Researcher: This site asks a binder to fit a loop rich in proline and greasy side chains while also satisfying the charges beside it. The target is a putative cytidine deaminase-like protein from Trypanosoma.

Target sequence: MLPAGLTLNTLTPLAQIPVELQRLARCAINAHRNAYCPYSKFAVGAALLHKDLKITAGCNYENCTLKGCCAELCAIVKGNSEGRRTATAVAVYGCSKAPDVMNLPPPDTVTPPCGFCRQSLVEVADLSNNYEDFLVVLVTLDKERVKLVKLCDIIPLKFGPSNIGMDLSQLAKDVELGNEDEKK

Starting binder, a 92-residue minibinder: SDDAEENIIIQDEINDLFVKIVALIRKIAPKIAGDPKAVKQLKKYIAELLDHEDIYKKIPKTDRRALKNLKRALERLYIKVKRFVAKELAKQ

Computed backbone of the complex, before any changes:
Amino acid sequence: MLPAGLTLNTLTPLAQIPVELQRLARCAINAHRNAYCPYSKFAVGAALLHKDLKITAGCNYENCTLKGCCAELCAIVKGNSEGRRTATAVAVYGCSKAPDVMNLPPPDTVTPPCGFCRQSLVEVADLSNNYEDFLVVLVTLDKERVKLVKLCDIIPLKFGPSNIGMDLSQLAKDVELGNEDEKK
Amino acid sequence: SDDAEENIIIQDEINDLFVKIVALIRKIAPKIAGDPKAVKQLKKYIAELLDHEDIYKKIPKTDRRALKNLKRALERLYIKVKRFVAKELAKQ
Repeated sequence: MLPAGLTLNTLTPLAQIPVELQRLARCAINAHRNAYCPYSKFAVGAALLHKDLKITAGCNYENCTLKGCCAELCAIVKGNSEGRRTATAVAVYGCSKAPDVMNLPPPDTVTPPCGFCRQSLVEVADLSNNYEDFLVVLVTLDKERVKLVKLCDIIPLKFGPSNIGMDLSQLAKDVELGNEDEKK
Repeated sequence: SDDAEENIIIQDEINDLFVKIVALIRKIAPKIAGDPKAVKQLKKYIAELLDHEDIYKKIPKTDRRALKNLKRALERLYIKVKRFVAKELAKQ
């Protein structure tokens, strides 16, 4: 269920959204700084807000065949490897690492997920049983504002696990990894 | 290391300054098109910005002093352009 009072589909100053989403946006911004993108020179950071309010971040990783792992999928994979398969929101920030001042986009430009990453997020949203409320936090190029959108509004006629009748309740449970019990 | 992390942050701040300065230039350029003195001044700022871009492309991204010097130069340019835009908008 979405927090009350959210302004959707409109550029909103970062300081005016809920503090958890502010943290999420800043994590996405921070993650993009570590992107491995020597071929495109376009750095993307993404961050998933899990149901326990923990955040998992990822950034894009490219290879020389011009195939790569987008930031959103990298965040999803990291979350799963750490025992978290569910989330309520994702934040995304992208910018070029090779500025061309004559061709810079407007400062309020956002970087929405590509089609593959939208589909990957549908998997997460179905596992989370929140597809209708899953938020995408799109950070503007100048880092000053966000556009909040629902995932279901940017992928028409989704196809996901729920469409094929999968029982996701067991798959969605967070997993406590026994061989990872270095917690003190 | 702390040095590598600082260099990444400085580069991100430099990119932010490029974005801000270009946005101001694009905002004011159509509004002053009929004022030759204002156009001449804006062209000087654009030339300075392009010089800074050329310097940035040549700086080794491990050269923290050069990155900091460029950041300061862009901050000074940003202030000048921001003041110029405010002055020209007041005439509208």

Modeller: The structures and the effect of every swap are computed, not measured. The binder's first helix runs past target R33, K143 and P107, and both it and the second helix meet the target loop around V101.

Researcher: Binder K57, in the second helix, only grazes target P99. If we introduce K57L, should we expect an improvement?

Modeller: No, expect no meaningful change. Leucine finds no steady partner, and lysine probably had little to lose. The starting design remains the running best.

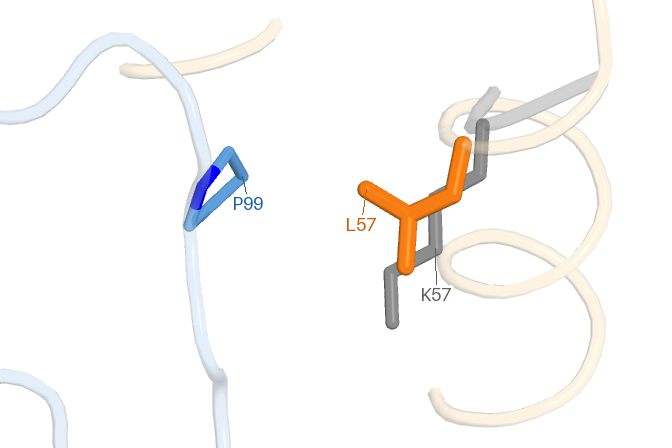
K57L near target P99, with the old side chain gray, the new one orange and target residues blue. Throughout, dashed lines are the polar contacts of just the one model drawn; only those that persist from model to model count as bonds in the text.

Researcher: Binder D12, in the first helix, lies against target R33 and forms salt bridges with it and K143. True or false: D12Q would cost some binding.

Modeller: True, the predicted loss is large, and no reliable bound arrangement emerges. Glutamine can hydrogen bond but lacks the negative charge that these basic neighbours seem to need.

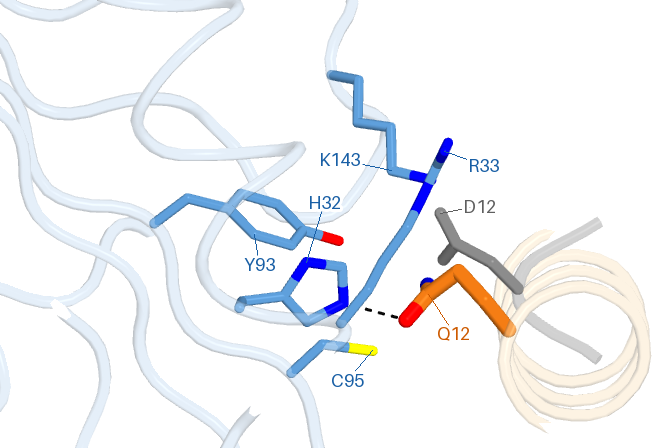
D12Q with target H32, R33, Y93, C95 and K143.

Researcher: In the same helix, A23 rests on target P107, and R26 hydrogen bonds to the backbone of target L104. Explain what A23V/R26F does.

Modeller: It severely impairs predicted binding, leaving the placement uncertain. Valine may crowd the proline, and phenylalanine cannot make arginine's hydrogen bond, but either could be responsible.

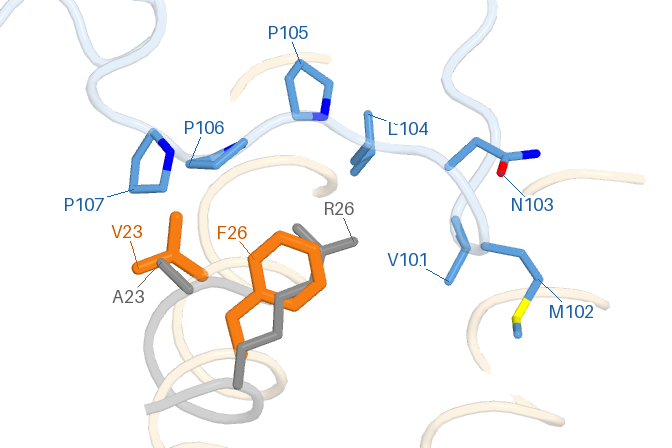
A23V/R26F along the target loop from V101 to P107.

Researcher: D12I/Y56N replaces the bridging aspartate and a second-helix tyrosine that leans on target P99. Should we expect a gain?

Modeller: No, expect a steep decline, with no trustworthy pose. Losing the charge at binder position 12 may be enough, as D12Q suggests, so this says little about Y56.

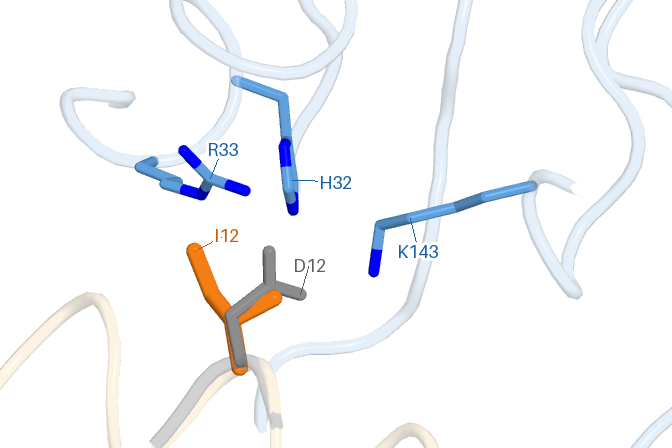
D12I, laid onto the earlier design's pose, with target H32, R33 and K143.

Researcher: Binder I8, early in the first helix, sits against target R33. True or false: I8L would weaken binding.

Modeller: False; it gains predicted binding and becomes the running best. Leucine keeps the R33 contact, and elsewhere binder L50 picks up target V101. Leucine generally suits helices better and may fit arginine's hydrocarbon stem more comfortably, though the contacts don't settle the cause.

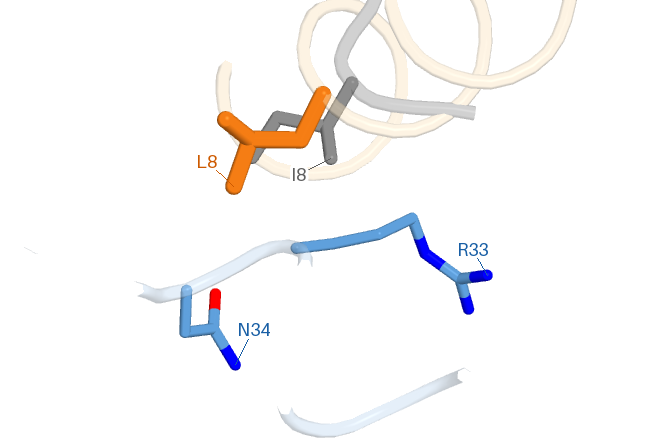
I8L beside target R33 and N34.

Researcher: Binder D16 forms a salt bridge with target K143. Binder E53 touches target V101 and hydrogen bonds to its backbone, close to the like charge of target D100. What does D16N/E53K do?

Modeller: Predicted binding falls sharply, and the binder has no dependable placement. Lysine looks attractive near D100, but may fit the loop poorly, while asparagine gives up the salt bridge. Their effects can't be separated.

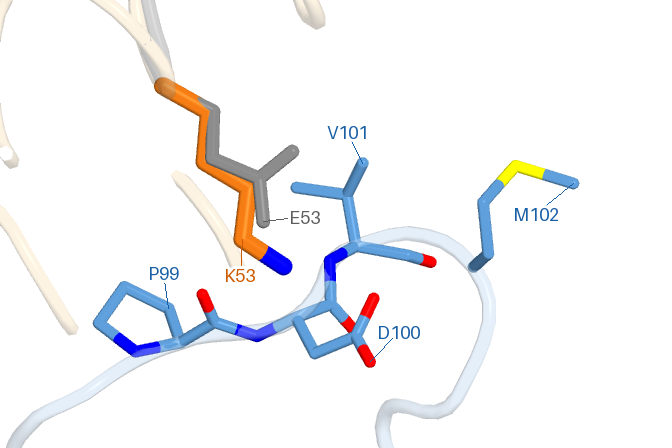
E53K, laid onto the earlier design's pose, with target P99 through M102.

Researcher: Binder V19 nestles against target P107 and L141, and binder L49, in the second helix, against target V101. Would V19A/L49K improve things?

Modeller: No, expect a large decline, without a credible bound structure. Alanine shrinks one greasy contact and lysine brings charge to another; either might undermine the interface.

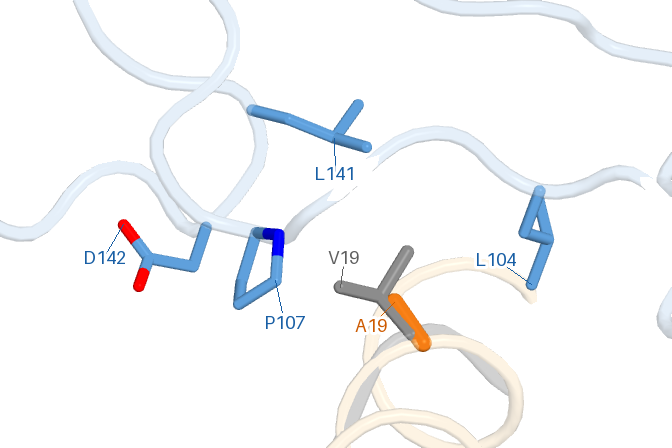
V19A, laid onto the earlier design's pose, with target L104, P107, L141 and D142.

Researcher: L8D/L49V changes the leucines touching target R33 and V101. True or false: it would cost binding.

Modeller: True, much of the predicted binding is lost, and the pose is unresolved. Aspartate could pair with arginine in principle, but offers little nonpolar surface, and the shorter valine may not reach V101. Neither swap is isolated.

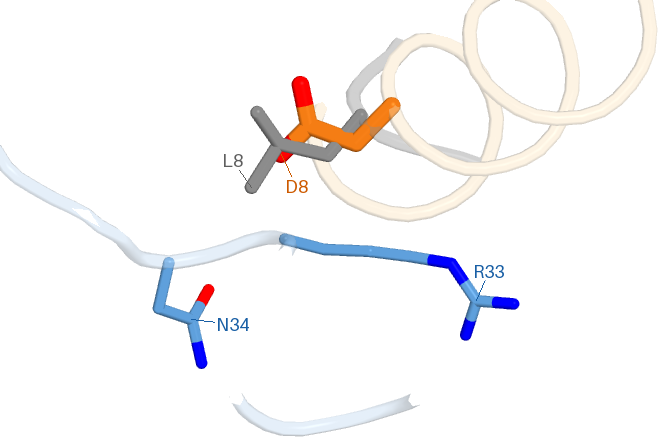
L8D beside target R33 and N34.

Researcher: Explain the effect of L8N/R26W, which replaces the leucine on target R33 and the arginine bonded to the target's L104 backbone.

Modeller: It greatly impairs predicted binding. N8 still touches R33 and hydrogen bonds to its backbone and to target N34, while W26 lies on target P106. The L104 bond disappears, however, as does binder V22's contact with V101. The new contacts apparently don't compensate.

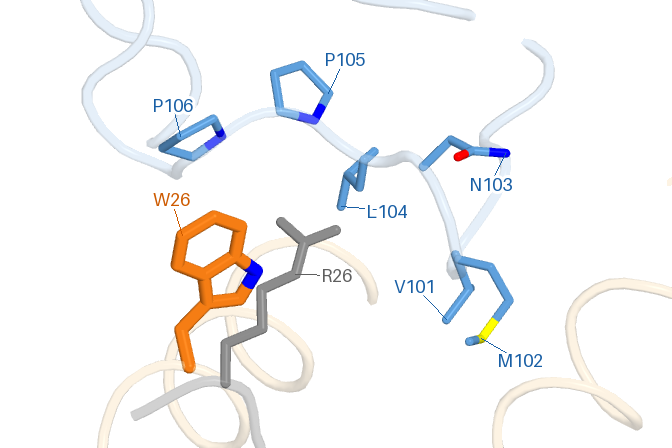
R26W along the target loop from V101 to P106.

Researcher: E53N/K57W replaces the glutamate on target V101, near D100, and the lysine skimming target P99. Should we expect a better binder?

Modeller: Yes, improvement is expected, and both swaps join the running best. N53 keeps touching V101 and hydrogen bonds to the backbones of P99 and V101. W57 covers target A98, P99 and D100 and also bonds to the P99 backbone. Relief of charge repulsion and broader packing could both contribute.

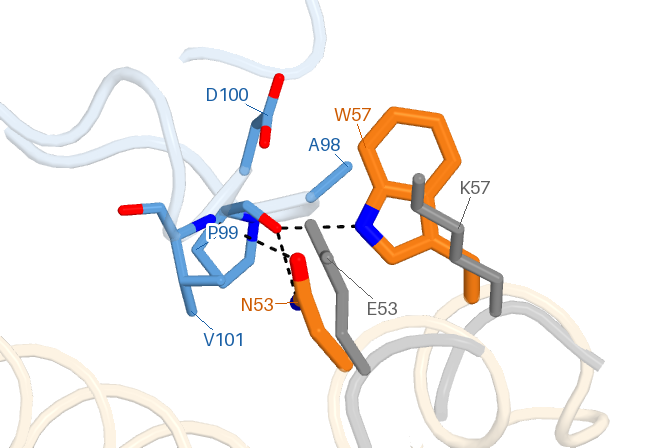
E53N/K57W with target A98, P99, D100 and V101.

Researcher: True or false: D16Y, replacing the aspartate that touches and pairs with target K143, would reduce binding.

Modeller: True, predicted binding drops. Tyrosine meets target D142 and hydrogen bonds to target E144, which also pairs with binder K20. But the K143 bridge is gone, and binder W57 loses packing against P99 and D100. The original charge pair seems the better bargain.

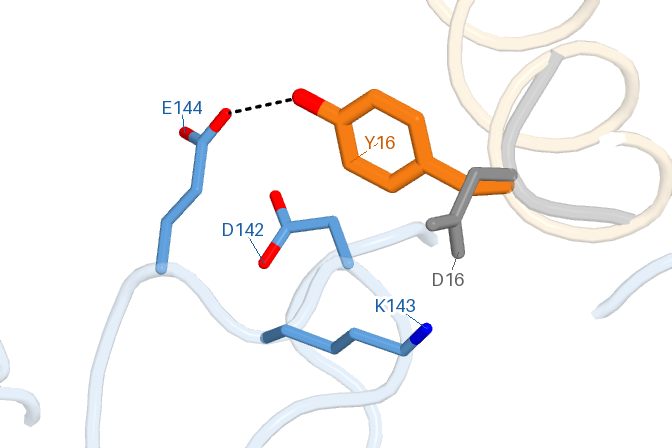
D16Y with target D142, K143 and E144.

Researcher: Binder N15, in the first helix, now touches target P99 and hydrogen bonds to the target's S96 backbone, while W57 spans A98 to D100. What does N15M/W57L do?

Modeller: It enhances predicted binding, giving a new running best. M15 lies against target C95 and P99, and L57 keeps only A98. Flexible, nonpolar methionine may suit that patch enough to outweigh the lost hydrogen bonds, though the gain belongs to the pair.

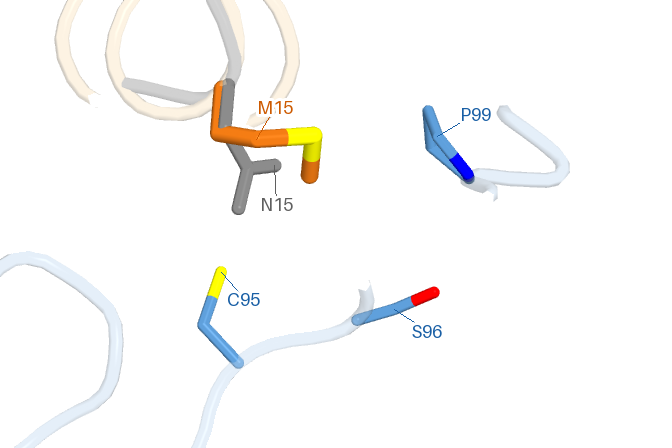
N15M with target C95, S96 and P99.

Researcher: Binder F18, in the first helix, covers target P99 and V101, and D16 still pairs with K143. Would D16E/F18V help?

Modeller: No, expect a large decline. Glutamate keeps the salt bridge, but valine merely brushes target V101 and L104, and binder V22, N53 and Y56 each lose a hold on the loop. That points toward the missing ring, without clearing the longer acid.

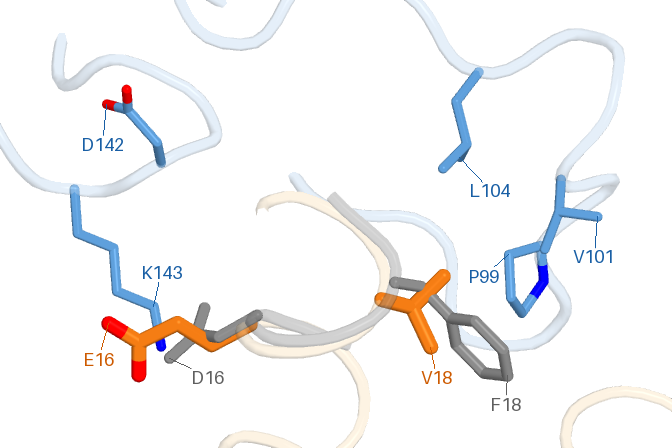
D16E/F18V with target P99, V101, L104, D142 and K143.

Researcher: L49N/I59M changes the leucine on target V101 and a binder loop residue with no lasting target contact. True or false: binding would suffer.

Modeller: True, the predicted loss is severe, and no convincing pose remains. A polar amide beside V101 is the likelier cause, although methionine could disturb the binder itself.

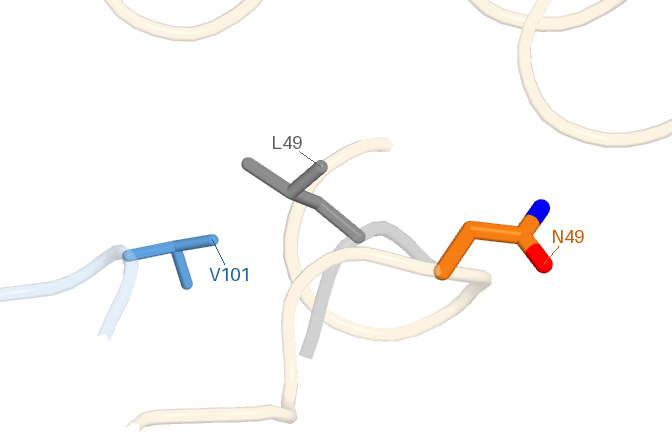
L49N, laid onto the earlier design's pose, near target V101.

Researcher: Binder Q11, in the first helix, has no regular target partner, while F18 rests on P99 and V101. Explain what Q11E/F18Y does.

Modeller: It leaves predicted binding about the same, so neither swap is kept. E11 hardly reaches target K97. Tyrosine preserves phenylalanine's contacts, suggesting that either aromatic ring can serve.

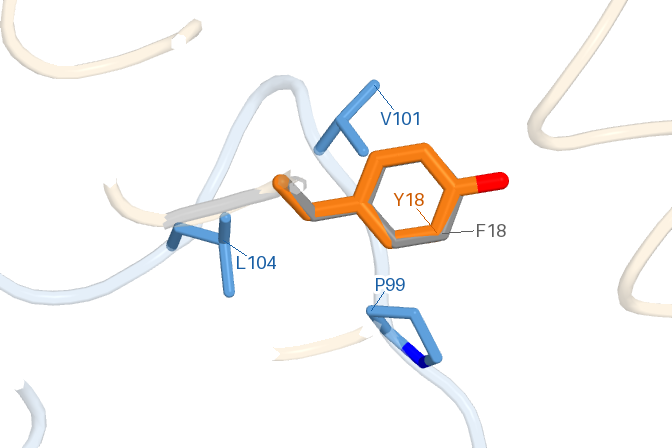
F18Y with target P99, V101 and L104.

Researcher: Binder A29, also in the first helix, makes no consistent target contact, and L49 meets target V101. Should we expect A29K/L49N to improve the design?

Modeller: No, expect a steep fall. K29 just brushes target M102, and N49 has no stable partner. Binder L50 lets go of M102, and N53 of V101. Every variant replacing L49 so far has fared badly, which suggests it supports this patch, though each carries another swap.

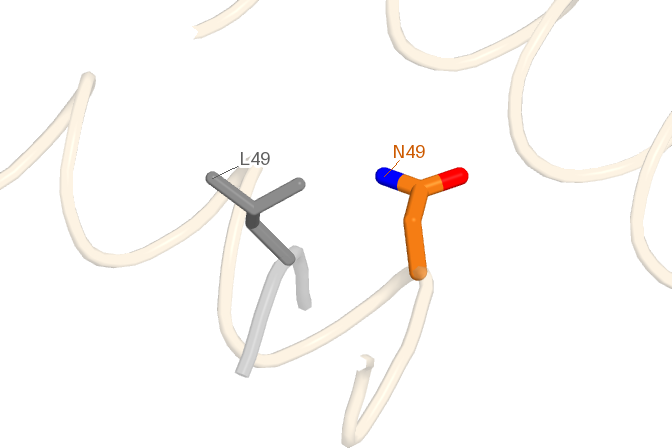
L49N, with the old binder laid onto the new pose and no target residue close enough to draw.

Researcher: Binder N53 bonds to the backbones of target P99 and V101, and binder L57 touches target A98. True or false: N53H/L57K would cost binding.

Modeller: True, predicted binding drops greatly. Histidine still touches V101 but keeps only the P99 hydrogen bond, and lysine makes no lasting contact. Binder F18 loses P99, and L49 loses V101. Lysine and leucine were interchangeable at 57 in the starting design, so histidine is more suspect, though the surroundings have changed.

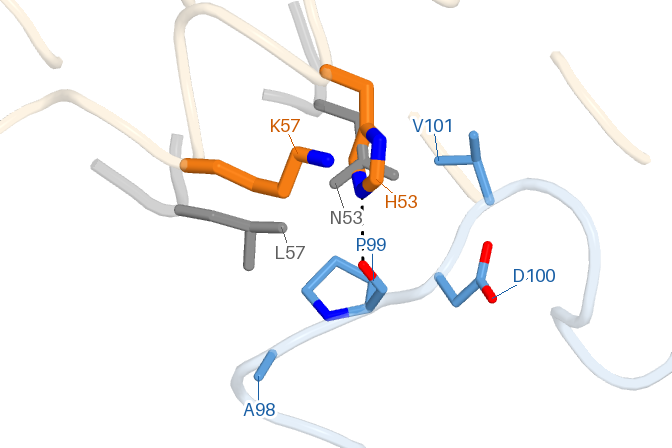
N53H/L57K with target A98, P99, D100 and V101.

Researcher: Binder V22, in the first helix, sits against target V101 and L104. What does V22S do?

Modeller: Predicted binding is essentially unchanged, and the running best keeps valine. Serine hydrogen bonds to the V101 backbone, perhaps offsetting the lost packing.

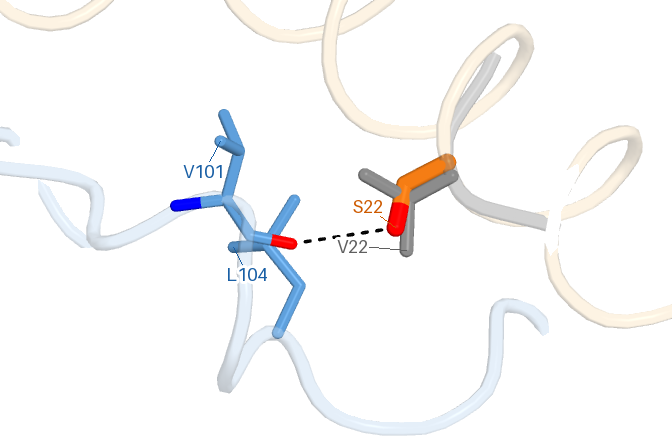
V22S with target V101 and L104.

Researcher: Which design comes out best overall?

Modeller: The one carrying I8L/N15M/E53N/K57L, which is predicted to bind far better than the start, with a confidently modelled interface.

Final sequence: SDDAEENLIIQDEIMDLFVKIVALIRKIAPKIAGDPKAVKQLKKYIAELLDHNDIYLKIPKTDRRALKNLKRALERLYIKVKRFVAKELAKQ

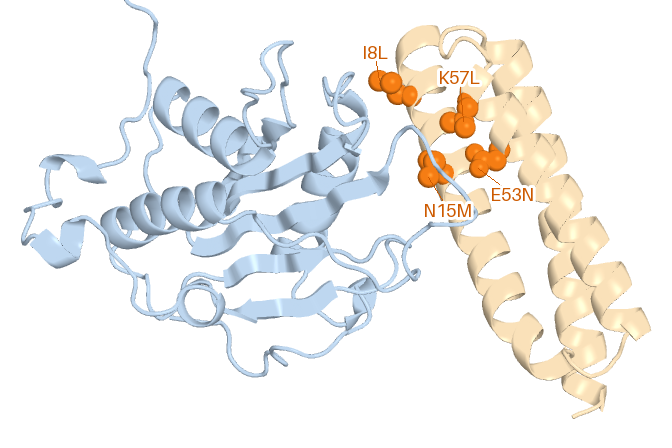
The final complex, with the target pale blue, the binder pale orange and side chains that differ from the start as orange spheres.

Researcher: So what does this target want from a binder?

Modeller: The predictions favor acids facing its basic patch: aspartate at binder position 12 for target R33 and K143, and at 16 for K143, with leucine at 8 against R33. Around the target's C95 to M102 stretch, they favor methionine at 15, an aromatic ring at 18, leucine at 49 and a small neutral amide at 53 to bond with the backbone, although evidence for these comes from paired swaps. Binder V19, A23 and R26 meet the target's L104 to P107 stretch and seem worth keeping, while positions 22 and 57 look more forgiving.

The predictions argue against neutralizing those acids, shrinking the ring at 18, making 49 polar or replacing R26 with an aromatic. Extra contacts alone are no guide, since a swap can add them while loosening the hold elsewhere.